Mutating a minibinder against a thioredoxin-like protein

The target is a thioredoxin-like protein from Aquamicrobium: MQKVNRRTLLLGLPLIAGTGIFATPSRASTYLVESVPQYRAALADLARSKAKALVDVGAQWCAFCKVIDDKILPDRRVAGLMQNFGLIRIDVTATTDDNRALLRHLKVDGPPTVFIVDAASGHEHEGTRSVGSFPTESLIARLEPFAT

The starting minibinder is: GDDDDDERWEELERKFQKFIKEMMRIYDDGDEERVEERFRREFERLREEGFSDEDLEAFREQFKKMLEFWRELRRD

Folding the sequences together gives this model.
Amino acid sequence: MQKVNRRTLLLGLPLIAGTGIFATPSRASTYLVESVPQYRAALADLARSKAKALVDVGAQWCAFCKVIDDKILPDRRVAGLMQNFGLIRIDVTATTDDNRALLRHLKVDGPPTVFIVDAASGHEHEGTRSVGSFPTESLIARLEPFAT
Amino acid sequence: GDDDDDERWEELERKFQKFIKEMMRIYDDGDEERVEERFRREFERLREEGFSDEDLEAFREQFKKMLEFWRELRRD
């Protein structure tokens, strides 16, 4: 057997069967979205309690996406600011017709892509989009204007 | 130690993201051959910097996945 890279299998516990809609209050409302209808439903649901949502497009083959998940989003300052936000995660590890349509809808060229939208209207706030790597301070600066 | 390997791997992934951002522009201009040539040069540079063969292979696989992703996204 290949004695290769447990690294590609780490964290890769695909809880596919447990499609749980996680309404955990510890990280703000988090939605795993795979299609345009799911995206719109997530925004409609978030709009009941949040003014804004952070949209996070990632893939398991995208190593910086792991940095976002493991270091940037858990940063104490970021997590505090995120209490005012919903979190919409879009996983494009495998490309499907549904998520390809979603990425076209959002004009996303690839992971990682992060931006802020108004939950009620779905409109993206100008200047909040990043493509590629960024330091934690960049996300803090993007979140702070909306944290009230 | 293993912690040093994690920091080295994170460094490599930041280099990957910077590299891929630059390559996306060349790919959008239609010059996939140049993207692949630039990747070969970057791969050699990273090897000379002492990144492990295992990490470099992961870098290459990530590049392949990104190219496949770019093709799929533009398939109309």

All structures and binding changes described here are computational predictions rather than experimental observations.

1. Problem: Binder R75, in the terminal loop, forms a salt bridge with target D97. It also lies against target R100, despite their like charges, and hydrogen bonds to it through its own backbone. What does R75A do? Solution: The predicted effect is strongly negative, and the starting design remains the running best. The variant cannot be placed reliably on the target, which suggests that the long side chain's contacts outweigh any repulsion from R100.

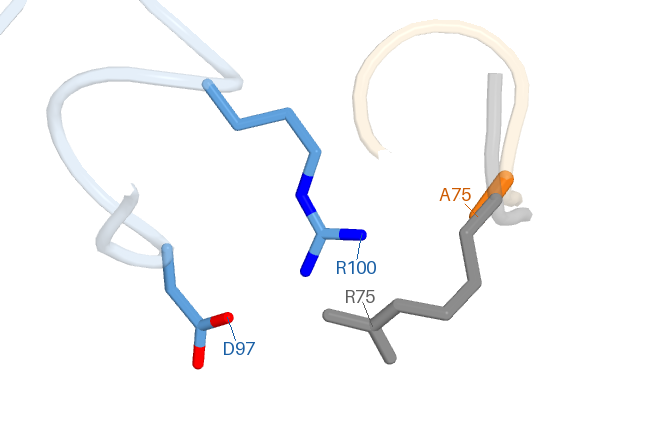
R75A near target D97 and R100, with the old side chain in gray, the new one in orange and target residues in blue. Throughout, dashed lines are the polar contacts of just the one model drawn; the text follows the consensus of the predictions, so the two can differ.

2. Problem: In binder helix 3, M66 rests against target W61. How does M66L fare? Solution: The modelled interaction gets weaker, so methionine stays. Leucine still meets W61, but binder W9 loses its contact with target A63. A branched side chain may fit here less comfortably than flexible methionine, shifting how the binder sits.

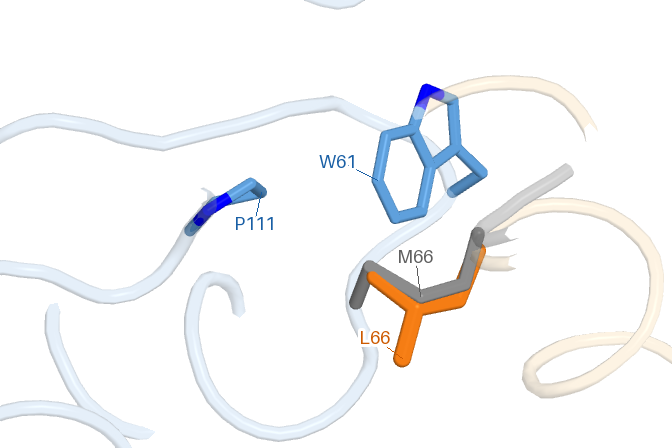
M66L beside target W61 and P111.

3. Problem: Binder Q17, in helix 1, grazes target F64, P112, G132 and S133. In helix 3, K65 leans on target W61, and L73 on target L103 and D109. What follows from combining Q17D, K65Q and L73F? Solution: The modelled interaction gets much weaker, and all three mutations are dropped. No dependable bound arrangement emerges, so the contacts cannot show which change does the damage.

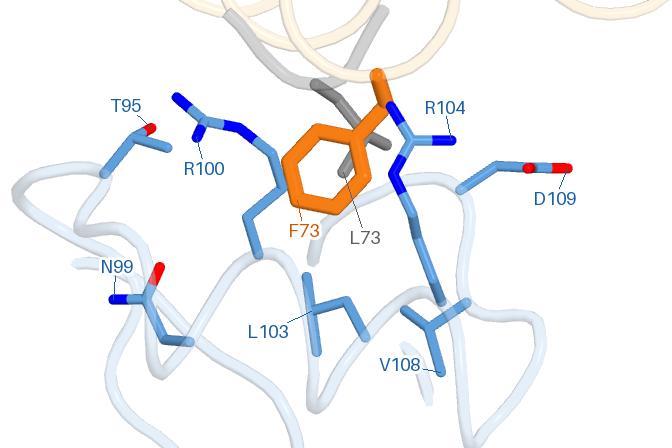
L73F among target T95, N99, R100, L103, R104, V108 and D109.

4. Problem: D55, in binder helix 3, makes a salt bridge with target R7. What is the effect of D55T? Solution: The predicted effect is negative, and aspartate is retained. Threonine finds no lasting partner on the target, and binder W9 parts from target A63. Losing the charge pair is the likely cost.

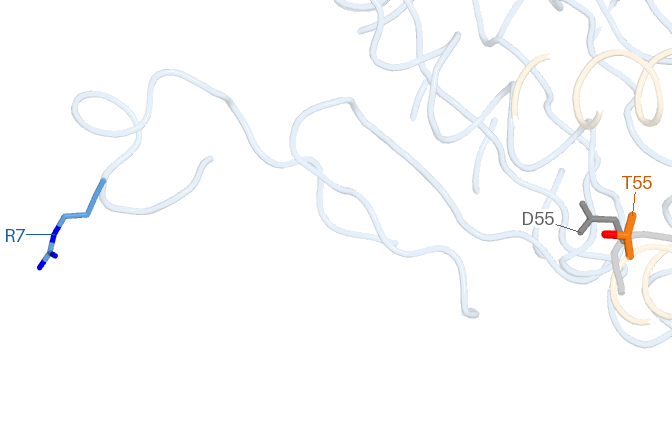
D55T and target R7.

5. Problem: W9, in binder helix 1, sits against target A63. What happens with W9F? Solution: The modelled interaction gets stronger, and this variant becomes the running best. Phenylalanine touches A63 just as tryptophan does. The smaller ring may fit more easily, though the contacts alone do not explain the gain.

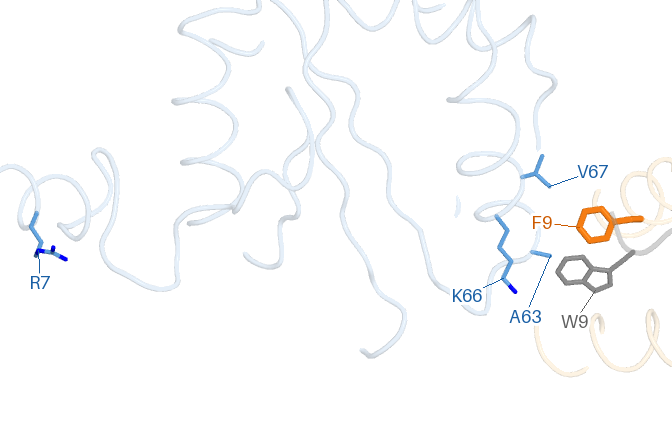
W9F with target R7, A63, K66 and V67.

6. Problem: With F9 now in the binder, M66 still contacts target W61. How does M66Q compare? Solution: Here the predicted effect is strongly negative, and the mutation is discarded. Glutamine only brushes target W61, D109 and P111, while binder Q17 loses target S133 and binder Q62 loses target A63. Given the milder setback with leucine, this position appears to need both nonpolar character and a suitable shape.

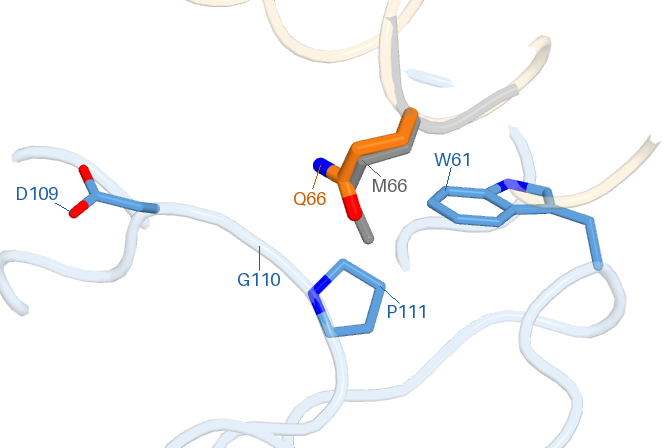
M66Q near target W61, D109, G110 and P111.

7. Problem: W70, in binder helix 3, makes only glancing contact with target D109. What does W70R bring? Solution: It brings a weaker modelled interaction, so tryptophan stays. Arginine lies against D109 and hydrogen bonds to its backbone, without forming a salt bridge. Binder Q62 gains contact with target C62, but binder M24 loses D109. The new contacts may not repay the loss of that packing and of the large aromatic ring.

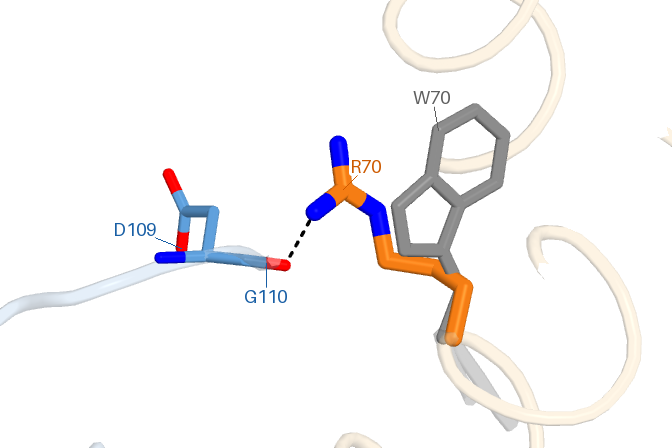
W70R beside target D109 and G110.

8. Problem: Binder M24, in helix 1, touches target D109. F69, in helix 3, nestles among target W61, V92, L103, D109, G110 and P111, and the binder's terminal D76 skims target R100 and R104. What do M24Q, F69A and D76T do together? Solution: Their predicted effect is strongly negative, and none is kept. The binder has no convincing position on the target. Emptying the largely hydrophobic pocket around F69 is a plausible cause, although this variant does not isolate it.

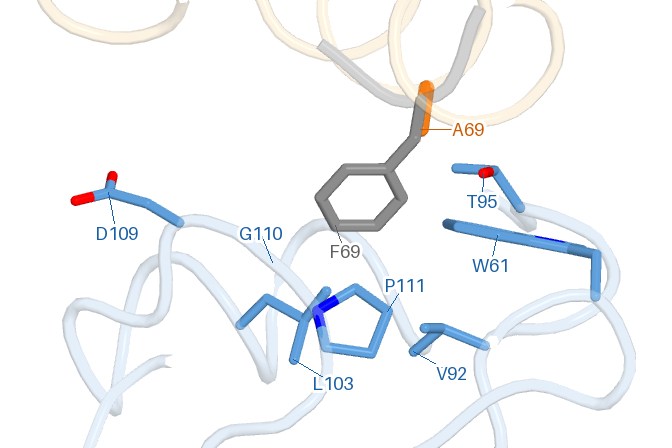
F69A, with the variant laid onto the earlier design's pose, among target W61, V92, T95, L103, D109, G110 and P111.

9. Problem: R74, at the end of binder helix 3, is just within reach of target R104. What comes of R74Y? Solution: The predicted effect is about neutral, and the running best keeps arginine. Tyrosine hydrogen bonds to target D109. Binder W70 also gains a hydrogen bond to the D109 backbone, the backbone of binder L73 gains one to target R100, and binder R75 regains its salt bridge with target D97. Extra polar contacts need not yield a net gain, perhaps because they replace bonds to water.

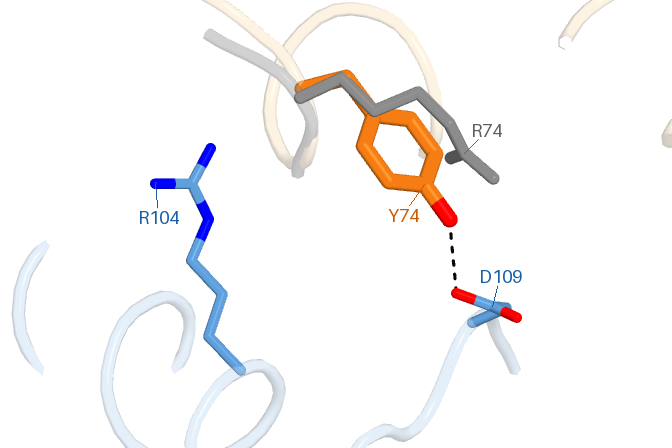
R74Y with target R104 and D109.

10. Problem: In binder helix 3, A58 has no steady partner, K65 rests on target W61, and R74 grazes target R104. How do A58L, K65R and R74Y fare together? Solution: The predicted effect is positive, and all three enter the running best. L58 lightly touches target A63 and F64, R65 stays on W61, and Y74 hydrogen bonds to target D109. Binder F9 and Q62 now reach F64, and Q62 adds a hydrogen bond to the W61 backbone. Since R74Y alone is about neutral, the gain probably involves one or both of the other mutations, possibly in concert with it.

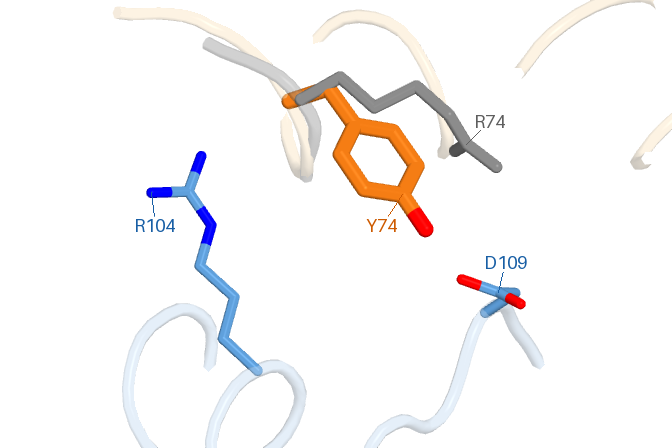
R74Y near target R104 and D109.

11. Problem: Binder M24 contacts target D109. Binder Q62 hydrogen bonds to the backbone of target W61 and A63 and touches A63 and F64. Binder L73 lies against target R100, L103 and D109, with its backbone bonded to R100 and R104. What results from M24Q, Q62D and L73F? Solution: The modelled interaction gets much weaker, and the running best stands. Q24 keeps D109, but D62 retains only its A63 contacts and F73 loses D109. Binder F9 also leaves target F64, M66 leaves target P111, and W70 loses its bond to the D109 backbone. A shorter residue at 62 and a bulkier one at 73 may unsettle the fit, but their shares cannot be separated.

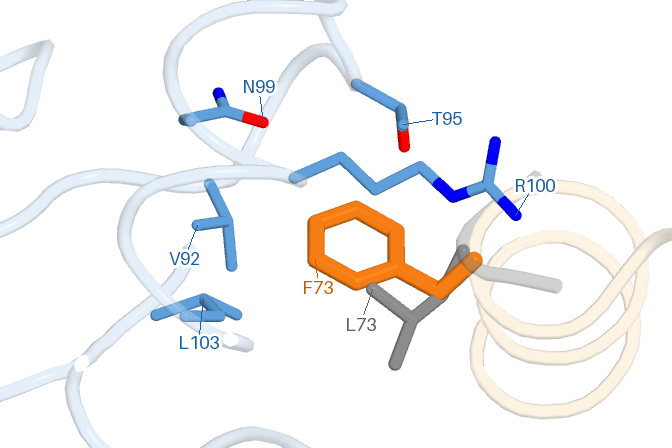
L73F, with the old binder laid onto the new pose, near target V92, T95, N99, R100 and L103.

12. Problem: Binder L58 brushes target A63 and F64, Q62 bonds to the target backbone at W61 and A63, and L73 meets target R100, L103 and D109. What about L58Q, Q62W and L73E? Solution: The predicted effect is strongly negative, so the set is rejected. No trustworthy complex is predicted. Tryptophan might crowd the site that glutamine occupies, and glutamate might repel D109, but neither mutation is tested alone.

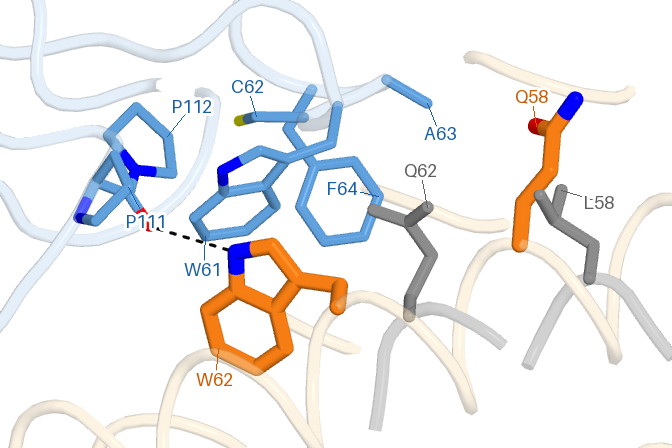
Q62W and L58Q with target W61, C62, A63, F64, P111 and P112.

13. Problem: E13, in binder helix 1, lies against target F64 and S133 and hydrogen bonds to S133. What does E13F change? Solution: The modelled interaction gets weaker, and glutamate remains. Phenylalanine touches both target residues but cannot make the hydrogen bond. That bond seems more useful here than an aromatic ring next to F64.

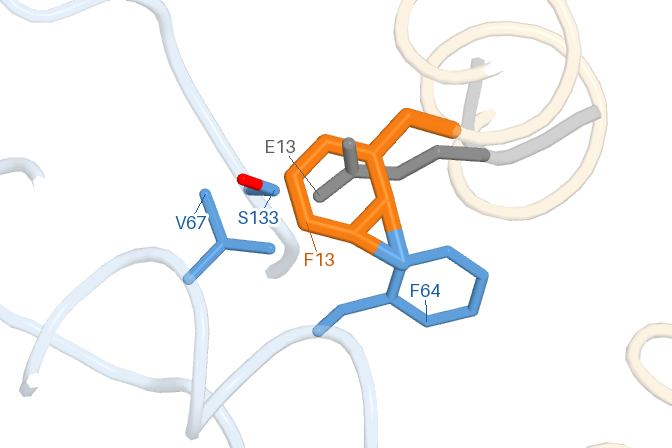
E13F beside target F64, V67 and S133.

14. Problem: Binder L73 contacts target R100, L103 and D109, and its backbone hydrogen bonds to target R100 and R104. How does L73K fare? Solution: Its predicted effect is negative, leaving leucine in place. Lysine touches D109 and forms a salt bridge with it, but gives up the R100 and L103 packing and the backbone bonds. The charge pair is apparently worth less than leucine's nonpolar fit.

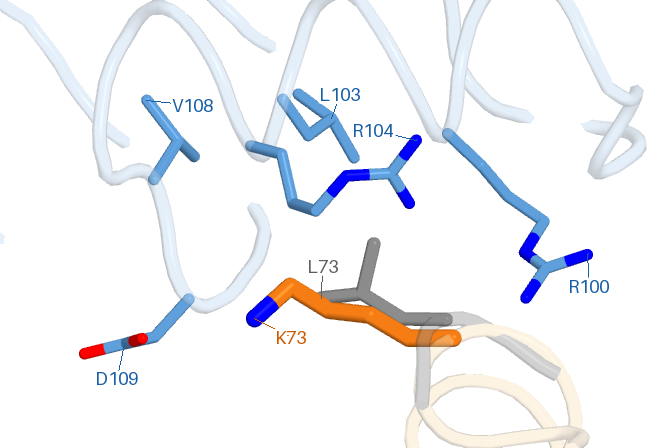
L73K among target R100, L103, R104, V108 and D109.

15. Problem: Binder Q17 touches target G132, and R65 leans on target W61. Binder Q62 bonds to the target backbone at W61 and A63 while contacting A63 and F64. What happens with Q17T, Q62M and R65L? Solution: A weaker modelled interaction results, and none is carried forward. T17 keeps G132 and adds hydrogen bonds to the backbone and side chain of target S133. L65 stays on W61, and binder K21 reaches target V131. M62 touches target C62 and F64 but lacks glutamine's hydrogen bonds, a loss that may outweigh the gains, though any of the three mutations could contribute.

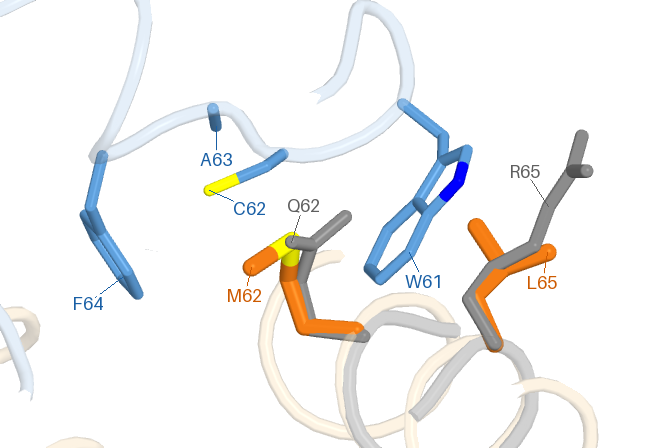
Q62M and R65L near target W61, C62, A63 and F64.

16. Problem: Binder E72 rests on target T95, with its backbone bonded to target R100. Binder Y74 hydrogen bonds to target D109, and the backbone of binder R75 to target R100 and R104. What do E72P, Y74L and R75K do? Solution: Together they have a negative predicted effect and are set aside. P72 preserves the contacts of E72, but L74 and K75 have no persistent target partners. Binder M66 loses target P111, and W70 its bond to the D109 backbone. The binder's tail probably loosens, whether through the lost bonds or through proline straining the helix.

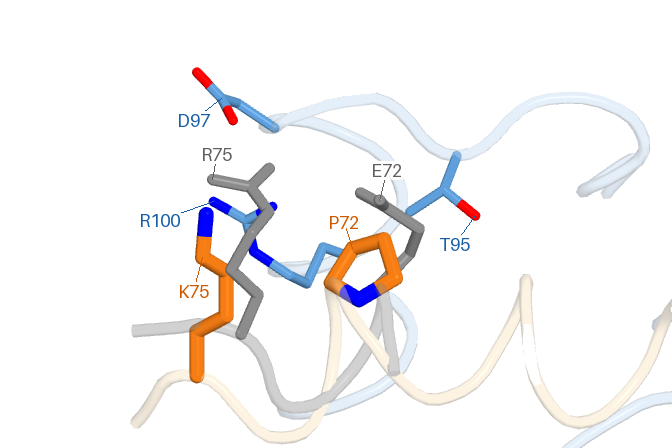
E72P and R75K with target T95, D97 and R100.

17. Problem: Binder Q62 hydrogen bonds to the backbone of target W61 and A63 and sits against A63 and F64. What is the effect of Q62N, which puts the same amide on a shorter chain? Solution: The modelled interaction gets weaker, so glutamine stays. Asparagine keeps only the bond to A63, although binder L58 now settles against that residue. Glutamine's extra length seems necessary to reach both backbone sites.

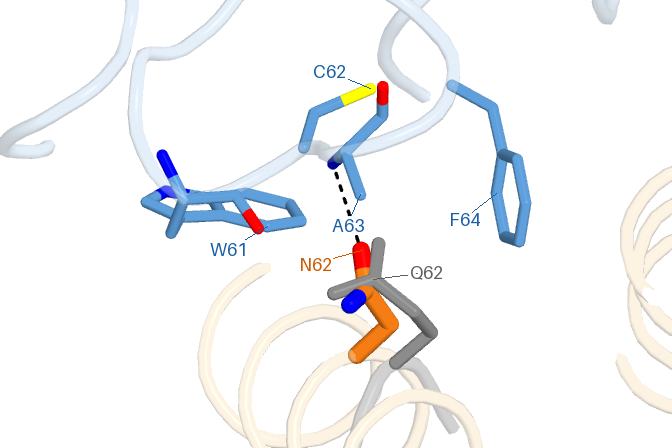
Q62N beside target W61, C62, A63 and F64.

18. Problem: M24, in binder helix 1, lies against target D109. What follows from M24H? Solution: The predicted effect is positive, and this variant becomes the running best. Histidine likewise contacts D109, while binder Q62 loses touch with target F64. A polar ring may suit an acidic neighbor better than methionine does, but no new hydrogen bond to D109 appears, and the contacts leave the gain unexplained.

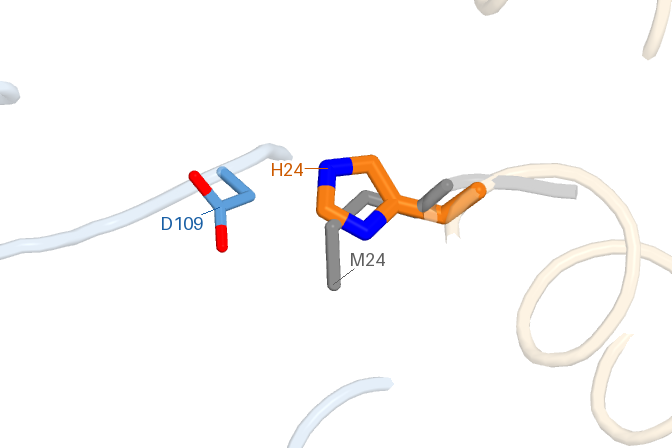
M24H and target D109.

The best design overall carries W9F, M24H, A58L, K65R and R74Y, and its modelled interaction is much stronger than that of the start. Its sequence is: GDDDDDERFEELERKFQKFIKEMHRIYDDGDEERVEERFRREFERLREEGFSDEDLELFREQFKRMLEFWRELYRD

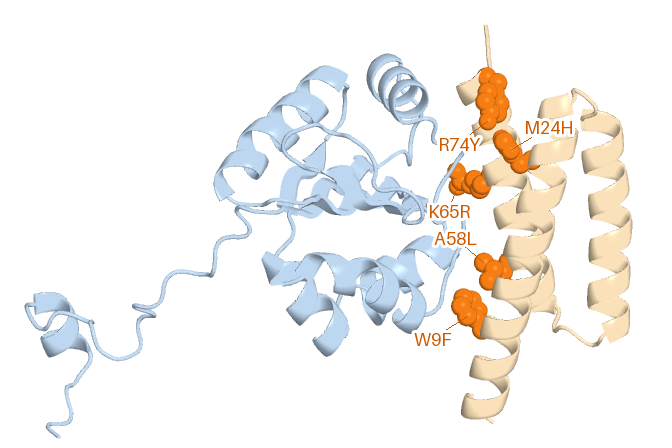
The whole final complex, with the target in pale blue, the binder in pale orange and side chains that differ from the start as orange spheres.

The predictions favor a binder whose helix 3 presents nonpolar side chains to the target: flexible M66 against target W61 and P111, aromatic F69 in the pocket lined by target W61, V92, L103, G110 and P111, and L73 against target R100, L103 and D109. Polar contacts flank this core. Binder position 62 does best with glutamine, which reaches the target backbone at W61 and A63. Binder W70 and Y74 hydrogen bond to target D109, and the backbone of binder E72, L73 and R75 engages target R100.

On helix 1, the predictions favor phenylalanine at 9, which joins binder F16 against target F64, glutamate at 13 for its bond to target S133, and histidine at 24 beside target D109. Binder L58, R65 and Y74 are supported only as a set.

The predictions argue against leucine or glutamine at binder position 66, a shorter side chain at 62, phenylalanine at 13, and removing the charged side chains of D55 or R75. They also disfavor trading W70 or L73 for a positive charge near target D109, even when it makes a new bond.